Side-chain substitutions in a nanobody directed at a bacterial thioredoxin

The site considered here poses a problem of mixed chemistry. Its helices present nonpolar side chains beside charged ones, and the adjoining loops carry aspartates and exposed backbone groups. A binder must cover the nonpolar surface without stripping water from polar groups that it cannot pair. The target was a thioredoxin from Gammaproteobacteria, possibly one domain of the protein, and the binder was a 112-residue nanobody.

Target sequence: MHLVCSHCGAINRSPDDKDISAAKCGKCQEPIYSNSPIDLNDNTFYRYIEKNDLPVIVDFWASWCGPCKAMAPTFEKVASESDSILFAKVNTENAPSVSADAVIRSIPTLIFFHKGREIDRISGGLGEMQLKQWIMQSISKLGE

Starting nanobody sequence: EVQLVESGGGLVQAGGSLRLSCVASGITLRFKTLAWYRQPPGNERDWVATIYSNLTAYADSVKGRFTVSRDNAKNTLYLQMNSLEPEDTATYYCWDLRYSIWGQGTLVTVSS

Predicted complex (target, then binder):
Amino acid sequence: MHLVCSHCGAINRSPDDKDISAAKCGKCQEPIYSNSPIDLNDNTFYRYIEKNDLPVIVDFWASWCGPCKAMAPTFEKVASESDSILFAKVNTENAPSVSADAVIRSIPTLIFFHKGREIDRISGGLGEMQLKQWIMQSISKLGE
Amino acid sequence: EVQLVESGGGLVQAGGSLRLSCVASGITLRFKTLAWYRQPPGNERDWVATIYSNLTAYADSVKGRFTVSRDNAKNTLYLQMNSLEPEDTATYYCWDLRYSIWGQGTLVTVSS
Repeated sequence: MHLVCSHCGAINRSPDDKDISAAKCGKCQEPIYSNSPIDLNDNTFYRYIEKNDLPVIVDFWASWCGPCKAMAPTFEKVASESDSILFAKVNTENAPSVSADAVIRSIPTLIFFHKGREIDRISGGLGEMQLKQWIMQSISKLGE
Repeated sequence: EVQLVESGGGLVQAGGSLRLSCVASGITLRFKTLAWYRQPPGNERDWVATIYSNLTAYADSVKGRFTVSRDNAKNTLYLQMNSLEPEDTATYYCWDLRYSIWGQGTLVTVSS
């Protein structure tokens, strides 16, 4: 499968029978996979969403948004427990083009992407169980 | 190469039980996201159940009757199906999120 390096953005081929959490980027030698959500902006978003073979969940947030900041530790915890889904975040203050293209009307908004296509979205601050439930529902849509 | 092979299907009377197995090769099932789907004759494929991390979720039509589980030592995903109804008649598939691959399926026929 193909993965985008979380550090340098190079596209890497990961062997199908290897744990991606141990994989190193062929270009920069840093870990390809991050246990924490990575930051995306207008320059990095589309490559990450389109060129990863794994699904990507993106948290659209802003520094002035209390509910966004309240959810962030939960989002990080769930990311650390997942090995089949990539987690990212977009600060809407610093990514106006991406935010406009995604039609972000309220924050926080989570969008579940796979190979550049939006699979599902949900708005509002989520607790851990609600977030995991939404992820499970989004995963079920990939097999349809 | 990654391969999924389903088994355990067959003919069963309504109210009966079956246990389906999905054996994976070329991957480890630990920490993988795996699902069961079913395709009734002449219909589209429907989601049945998902296992993600330590969580499970079920389609409303099977809640309380079906249980998904995995055995990492045997590299096997299971679907325990109880209180089977004729509407459960379908070919059942396991599916792996990471590789977007399907098995060949196992047919379950529930007679009234």

All structures and changes in binding were computational predictions, and none was checked by experiment. Residues are numbered sequentially along each chain, not by an antibody scheme. Each step was made on the best design so far and compared with it. The starting nanobody could not be placed on the target with confidence.

The first step, Y52W in CDR2, improved predicted binding and was kept. A defined pose emerged, with the new Trp52 lying against the target's Val78, Ser82, Ile85, Lys132, Ile135, Met136 and Ile139. The broader indole ring probably covered this largely nonpolar patch better than tyrosine could.

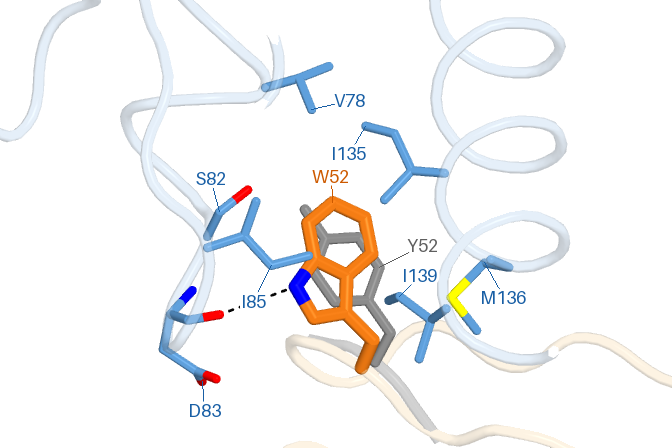
Y52W beside the target's Val78, Ile85, Ile135, Met136 and Ile139, with the old side chain gray, the new one orange and target residues blue. In every panel, a dashed line is a polar contact in that particular model; only those that persist from model to model count as bonds in the text.

W95F in CDR3 ranked far lower and was discarded. Trp95 had rested on the target's Ile139, Leu142 and Gly143, around the end of a helix, whereas the phenylalanine variant had no reliable pose. An aromatic ring alone was apparently insufficient.

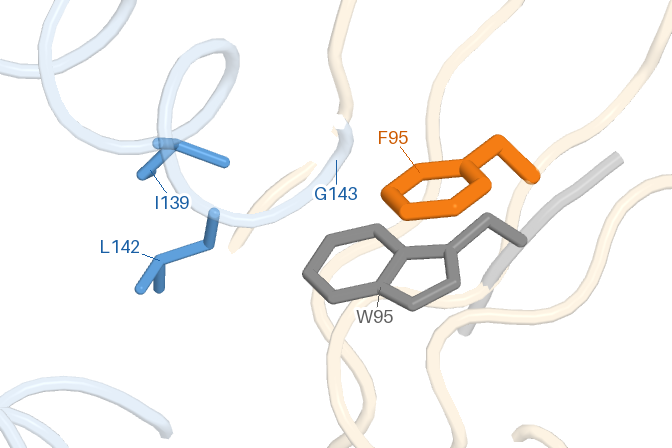
W95F with the target's Ile139, Leu142 and Gly143.

With L55G in CDR2, predicted binding was greatly reduced, and the leucine was retained. It had lain against the target's Lys132 and Met136, and without it the pose again became uncertain. Glycine removes that nonpolar cover and loosens the backbone, either of which may have mattered.

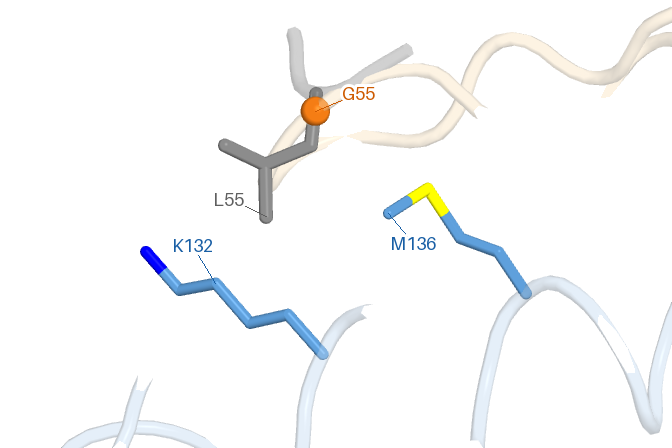
L55G with the target's Lys132 and Met136.

The paired CDR2 substitutions S53N and A57G came out ahead in the prediction, and both were carried forward. Ser53 had formed a hydrogen bond to the backbone of the target's Glu81, and the longer Asn53 reached the backbone of Asp83 as well. Gly57 gave up most of alanine's contact with the target's Met136, and Trp52 lost contact with Ser82. The added hydrogen bond was a plausible benefit, but neither substitution was tested alone.

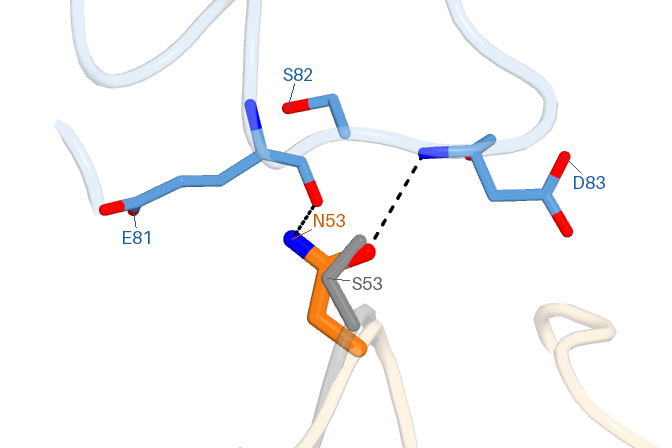
S53N with the target's Glu81, Ser82 and Asp83.

R98A in CDR3 was computed to be favorable and was adopted. Arg98 had touched the target's Met1 and Leu54 and bonded to the backbone of Lys18, while alanine only grazed Met1, Asp53 and Leu54. Elsewhere, the nanobody's Phe31 met Asp83, its Thr33 formed a hydrogen bond to Ser84, and its Leu97 reached Ile139. Removing a bulky, charged side chain may have let the neighboring residues settle closer.

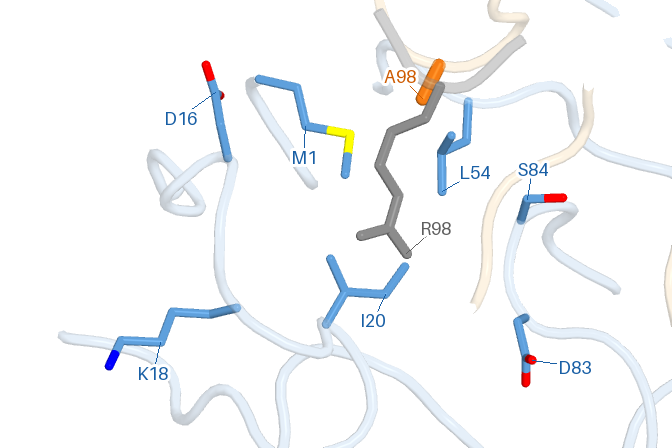
R98A with the target's Met1, Lys18, Leu54, Asp83 and Ser84.

N53Y in CDR2 ranked lower and was dropped. In the best design so far, Asn53 bonded to the backbone of the target's Glu81 and touched Ser82. Tyrosine merely lay against Glu81, suggesting that a large ring was a poor replacement for a compact amide at this polar edge.

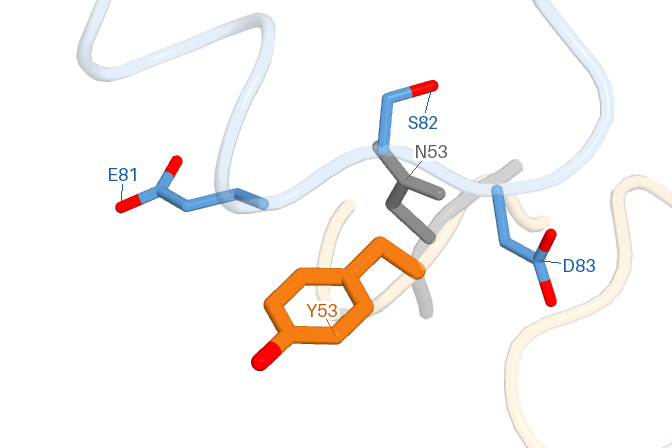
N53Y with the target's Glu81, Ser82 and Asp83.

N53R at the same position reduced predicted binding and was not kept. Arginine preserved the backbone bond to the target's Glu81 and added a salt bridge to Asp83, but the nanobody's Leu97 lost contact with Ile139. The backbone bond was therefore not enough, and an exposed salt bridge may not have repaid the cost of accommodating a long side chain.

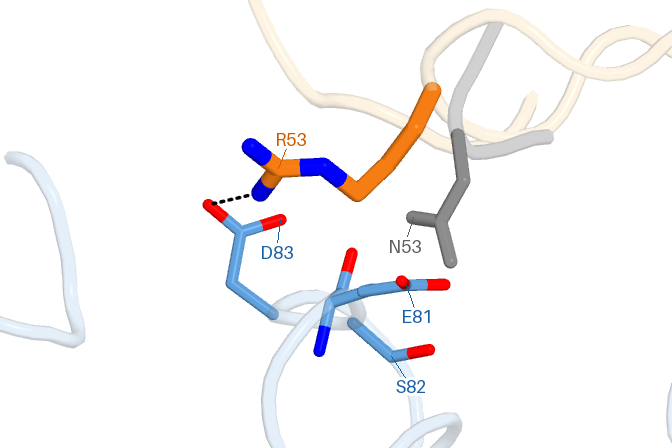
N53R with the target's Glu81, Ser82 and Asp83.

Together, T50P and N53H in CDR2 came out far behind in the prediction and were rejected. Proline still touched the target's Met136, as threonine had, and histidine kept the bond to Glu81. The pose shifted, however, bringing the nanobody's Glu1 near the like-charged Asp17. Hydrogen bonds were lost from its Thr33 to Ser84 and from its framework Tyr37 to the backbone of Ser140 and Gly143. Proline may have distorted the nanobody's backbone, although its effect could not be separated from that of histidine.

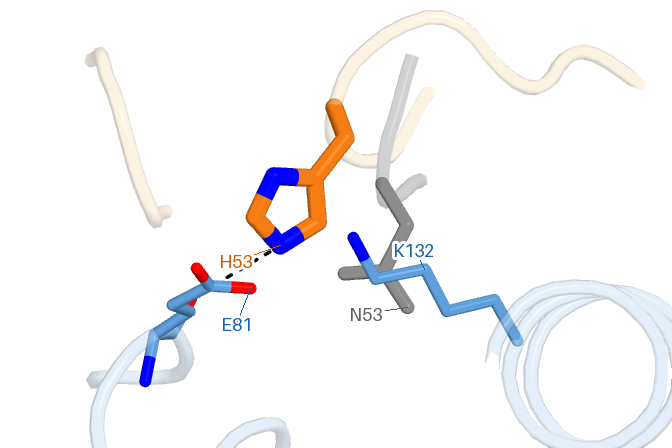
N53H with the target's Glu81 and Lys132, the old binder laid onto the new pose.

W95Y in CDR3 was computed to be strongly unfavorable, so the tryptophan stayed. Tyrosine touched the target's Leu142 and Gly143 just as tryptophan had, and the contacts did not explain the loss. Taken with W95F, the result suggested a need for the size or shape of the indole.

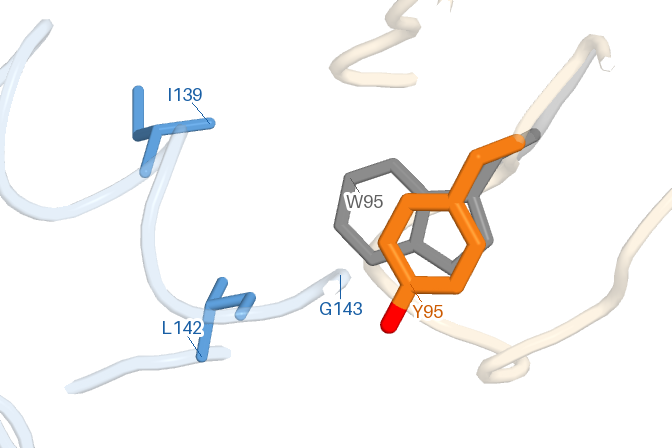
W95Y with the target's Ile139, Leu142 and Gly143.

Combining L55Y in CDR2 with L97Y in CDR3 sharply reduced predicted binding, and neither was kept. Tyr55 retained leucine's contact with the target's Lys132 and added hydrogen bonds to it and to Glu81. Tyr97 retained contact with Pro55, Ile139 and Leu142 and bonded to the backbone of Ser84. Meanwhile, the nanobody's Trp52 lost Lys132 and gained Ser82 and Phe87, and its Phe31 left Asp83. The new hydrogen bonds did not ensure a better fit, but neither tyrosine could be singled out as the cause.

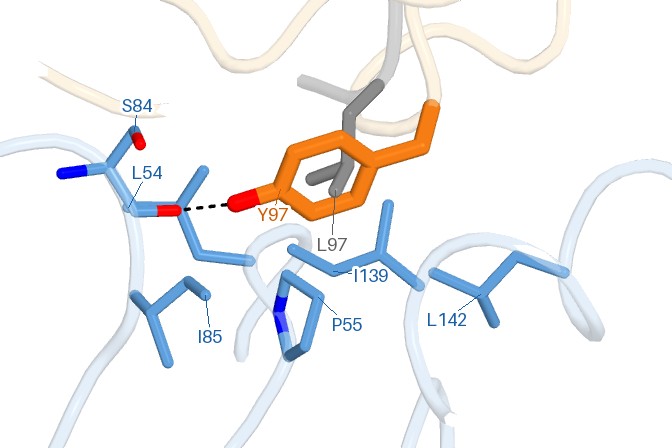
L97Y with the target's Pro55, Ser84, Ile139 and Leu142.

T33S in CDR1 ranked lower and was set aside. Serine maintained the hydrogen bond to the target's Ser84 but lost threonine's contact with Ile139. The missing methyl group had probably helped to cover that nonpolar side chain.

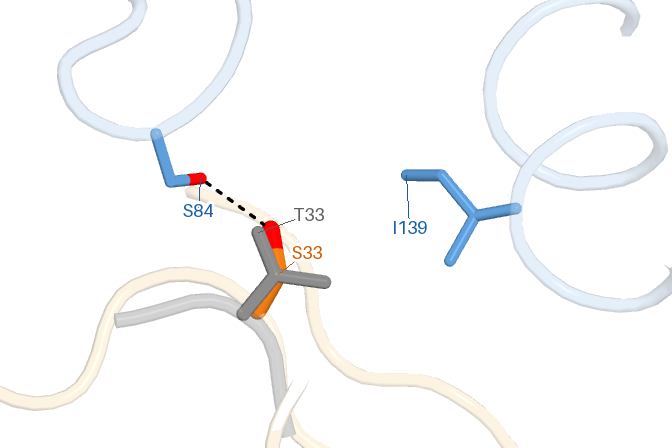
T33S with the target's Ser84 and Ile139.

Predicted binding was much reduced by L97E in CDR3, which was discarded. Of leucine's partners on the target, Pro55, Ile139 and Leu142, glutamate retained only Pro55. A carboxylate is costly to remove from water and was presumably ill suited to these nonpolar surroundings.

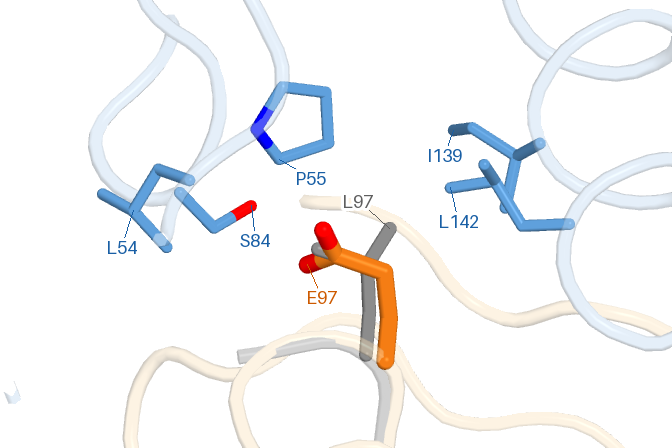
L97E with the target's Pro55, Ile139 and Leu142.

L97W at the same position improved predicted binding and was carried forward. Tryptophan kept all of leucine's partners, bonded to the backbone of the target's Ser84, and formed a hydrogen bond to His114 through its own backbone. The nanobody's Arg30 gained a salt bridge to Asp19, while its Thr33 lost Ile139 and now touched Ser84 without a hydrogen bond. The indole seemed to suit this spot by combining a broad nonpolar face with a hydrogen-bond donor.

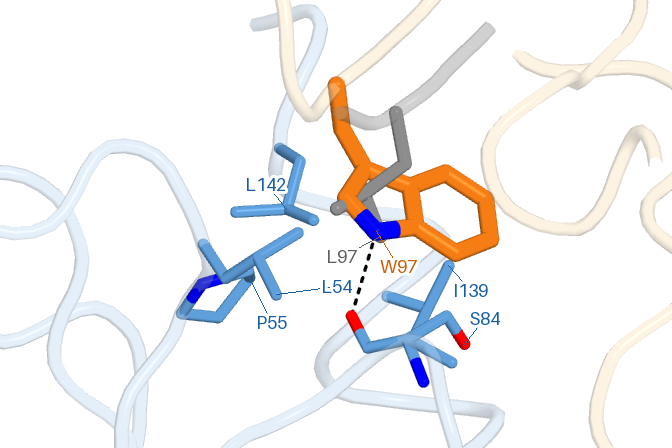
L97W with the target's Pro55, Ser84, Ile139 and Leu142.

Y99R in CDR3 came out behind in the prediction and was dropped. Tyr99 had lain against the target's Met1 and Asp16 and formed a hydrogen bond to Asp16, whereas arginine only bonded to that residue's backbone. The pose shifted, breaking the nanobody's Arg30 salt bridge and its Tyr37 bond to Ser140. Despite the nearby aspartates, the ring appeared more useful than a positive charge.

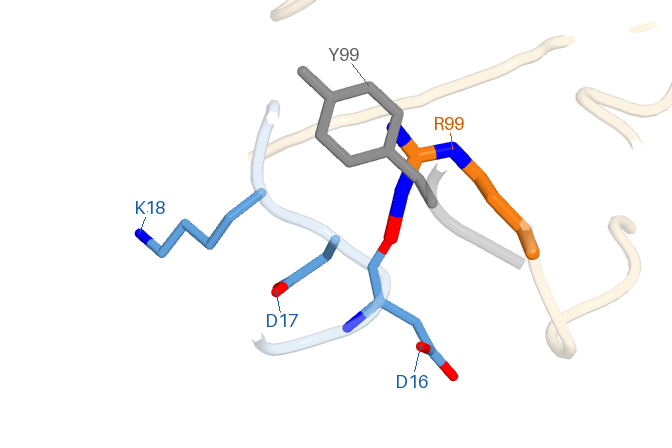
Y99R with the target's Asp16, Asp17 and Lys18, the old binder laid onto the new pose.

N54R in CDR2 was computed to be unfavorable and was not kept. Neither side chain made lasting contact with the target, yet the nanobody's Arg30 lost its salt bridge and its Trp97 lost the bond to His114. Any effect was presumably indirect, and the local contacts offered no explanation.

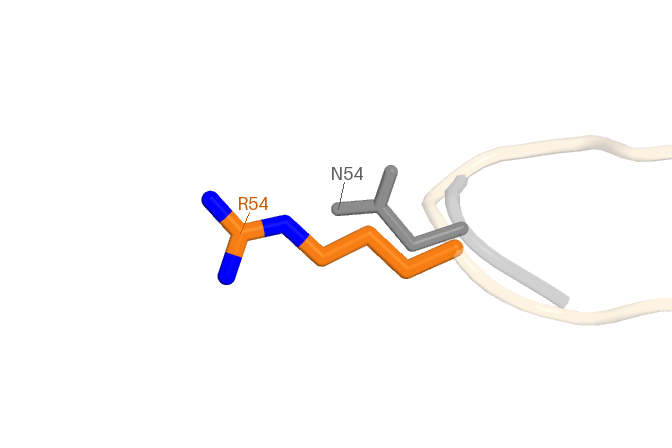
N54R, with no target residue close enough to be drawn.

The best design overall carried Y52W, S53N, A57G, L97W and R98A. It ranked far higher than the starting nanobody, and its interface was predicted with confidence.

Final nanobody sequence: EVQLVESGGGLVQAGGSLRLSCVASGITLRFKTLAWYRQPPGNERDWVATIWNNLTGYADSVKGRFTVSRDNAKNTLYLQMNSLEPEDTATYYCWDWAYSIWGQGTLVTVSS

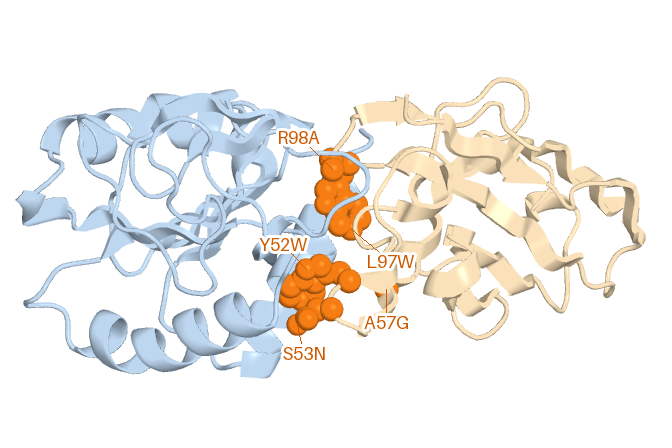
The final complex, with the target pale blue, the nanobody pale orange and side chains that differ from the start as orange spheres.

For this target, the predictions favored tryptophan at three nanobody positions: 52 against the patch around Val78, Ile85, Ile135 and Ile139, 95 beside Gly143, and 97 against Pro55, Ile139 and Leu142. Around these, they favored Leu55 over glycine against the target's Lys132, a compact asparagine at 53 beside Glu81, threonine at 33 beside Ser84, alanine at 98, and tyrosine at 99 against Met1 and Asp16. The nanobody's Arg30 and Lys32 paired with Asp19 and Asp83, and its Tyr37 bonded to the backbone of Ser140 and Gly143, although these positions were never varied. The predictions disfavored smaller rings at 95, a negative charge at 97, bulky residues at 53, and arginine at 54, 98 or 99. Added hydrogen bonds or salt bridges did not by themselves ensure better predicted binding.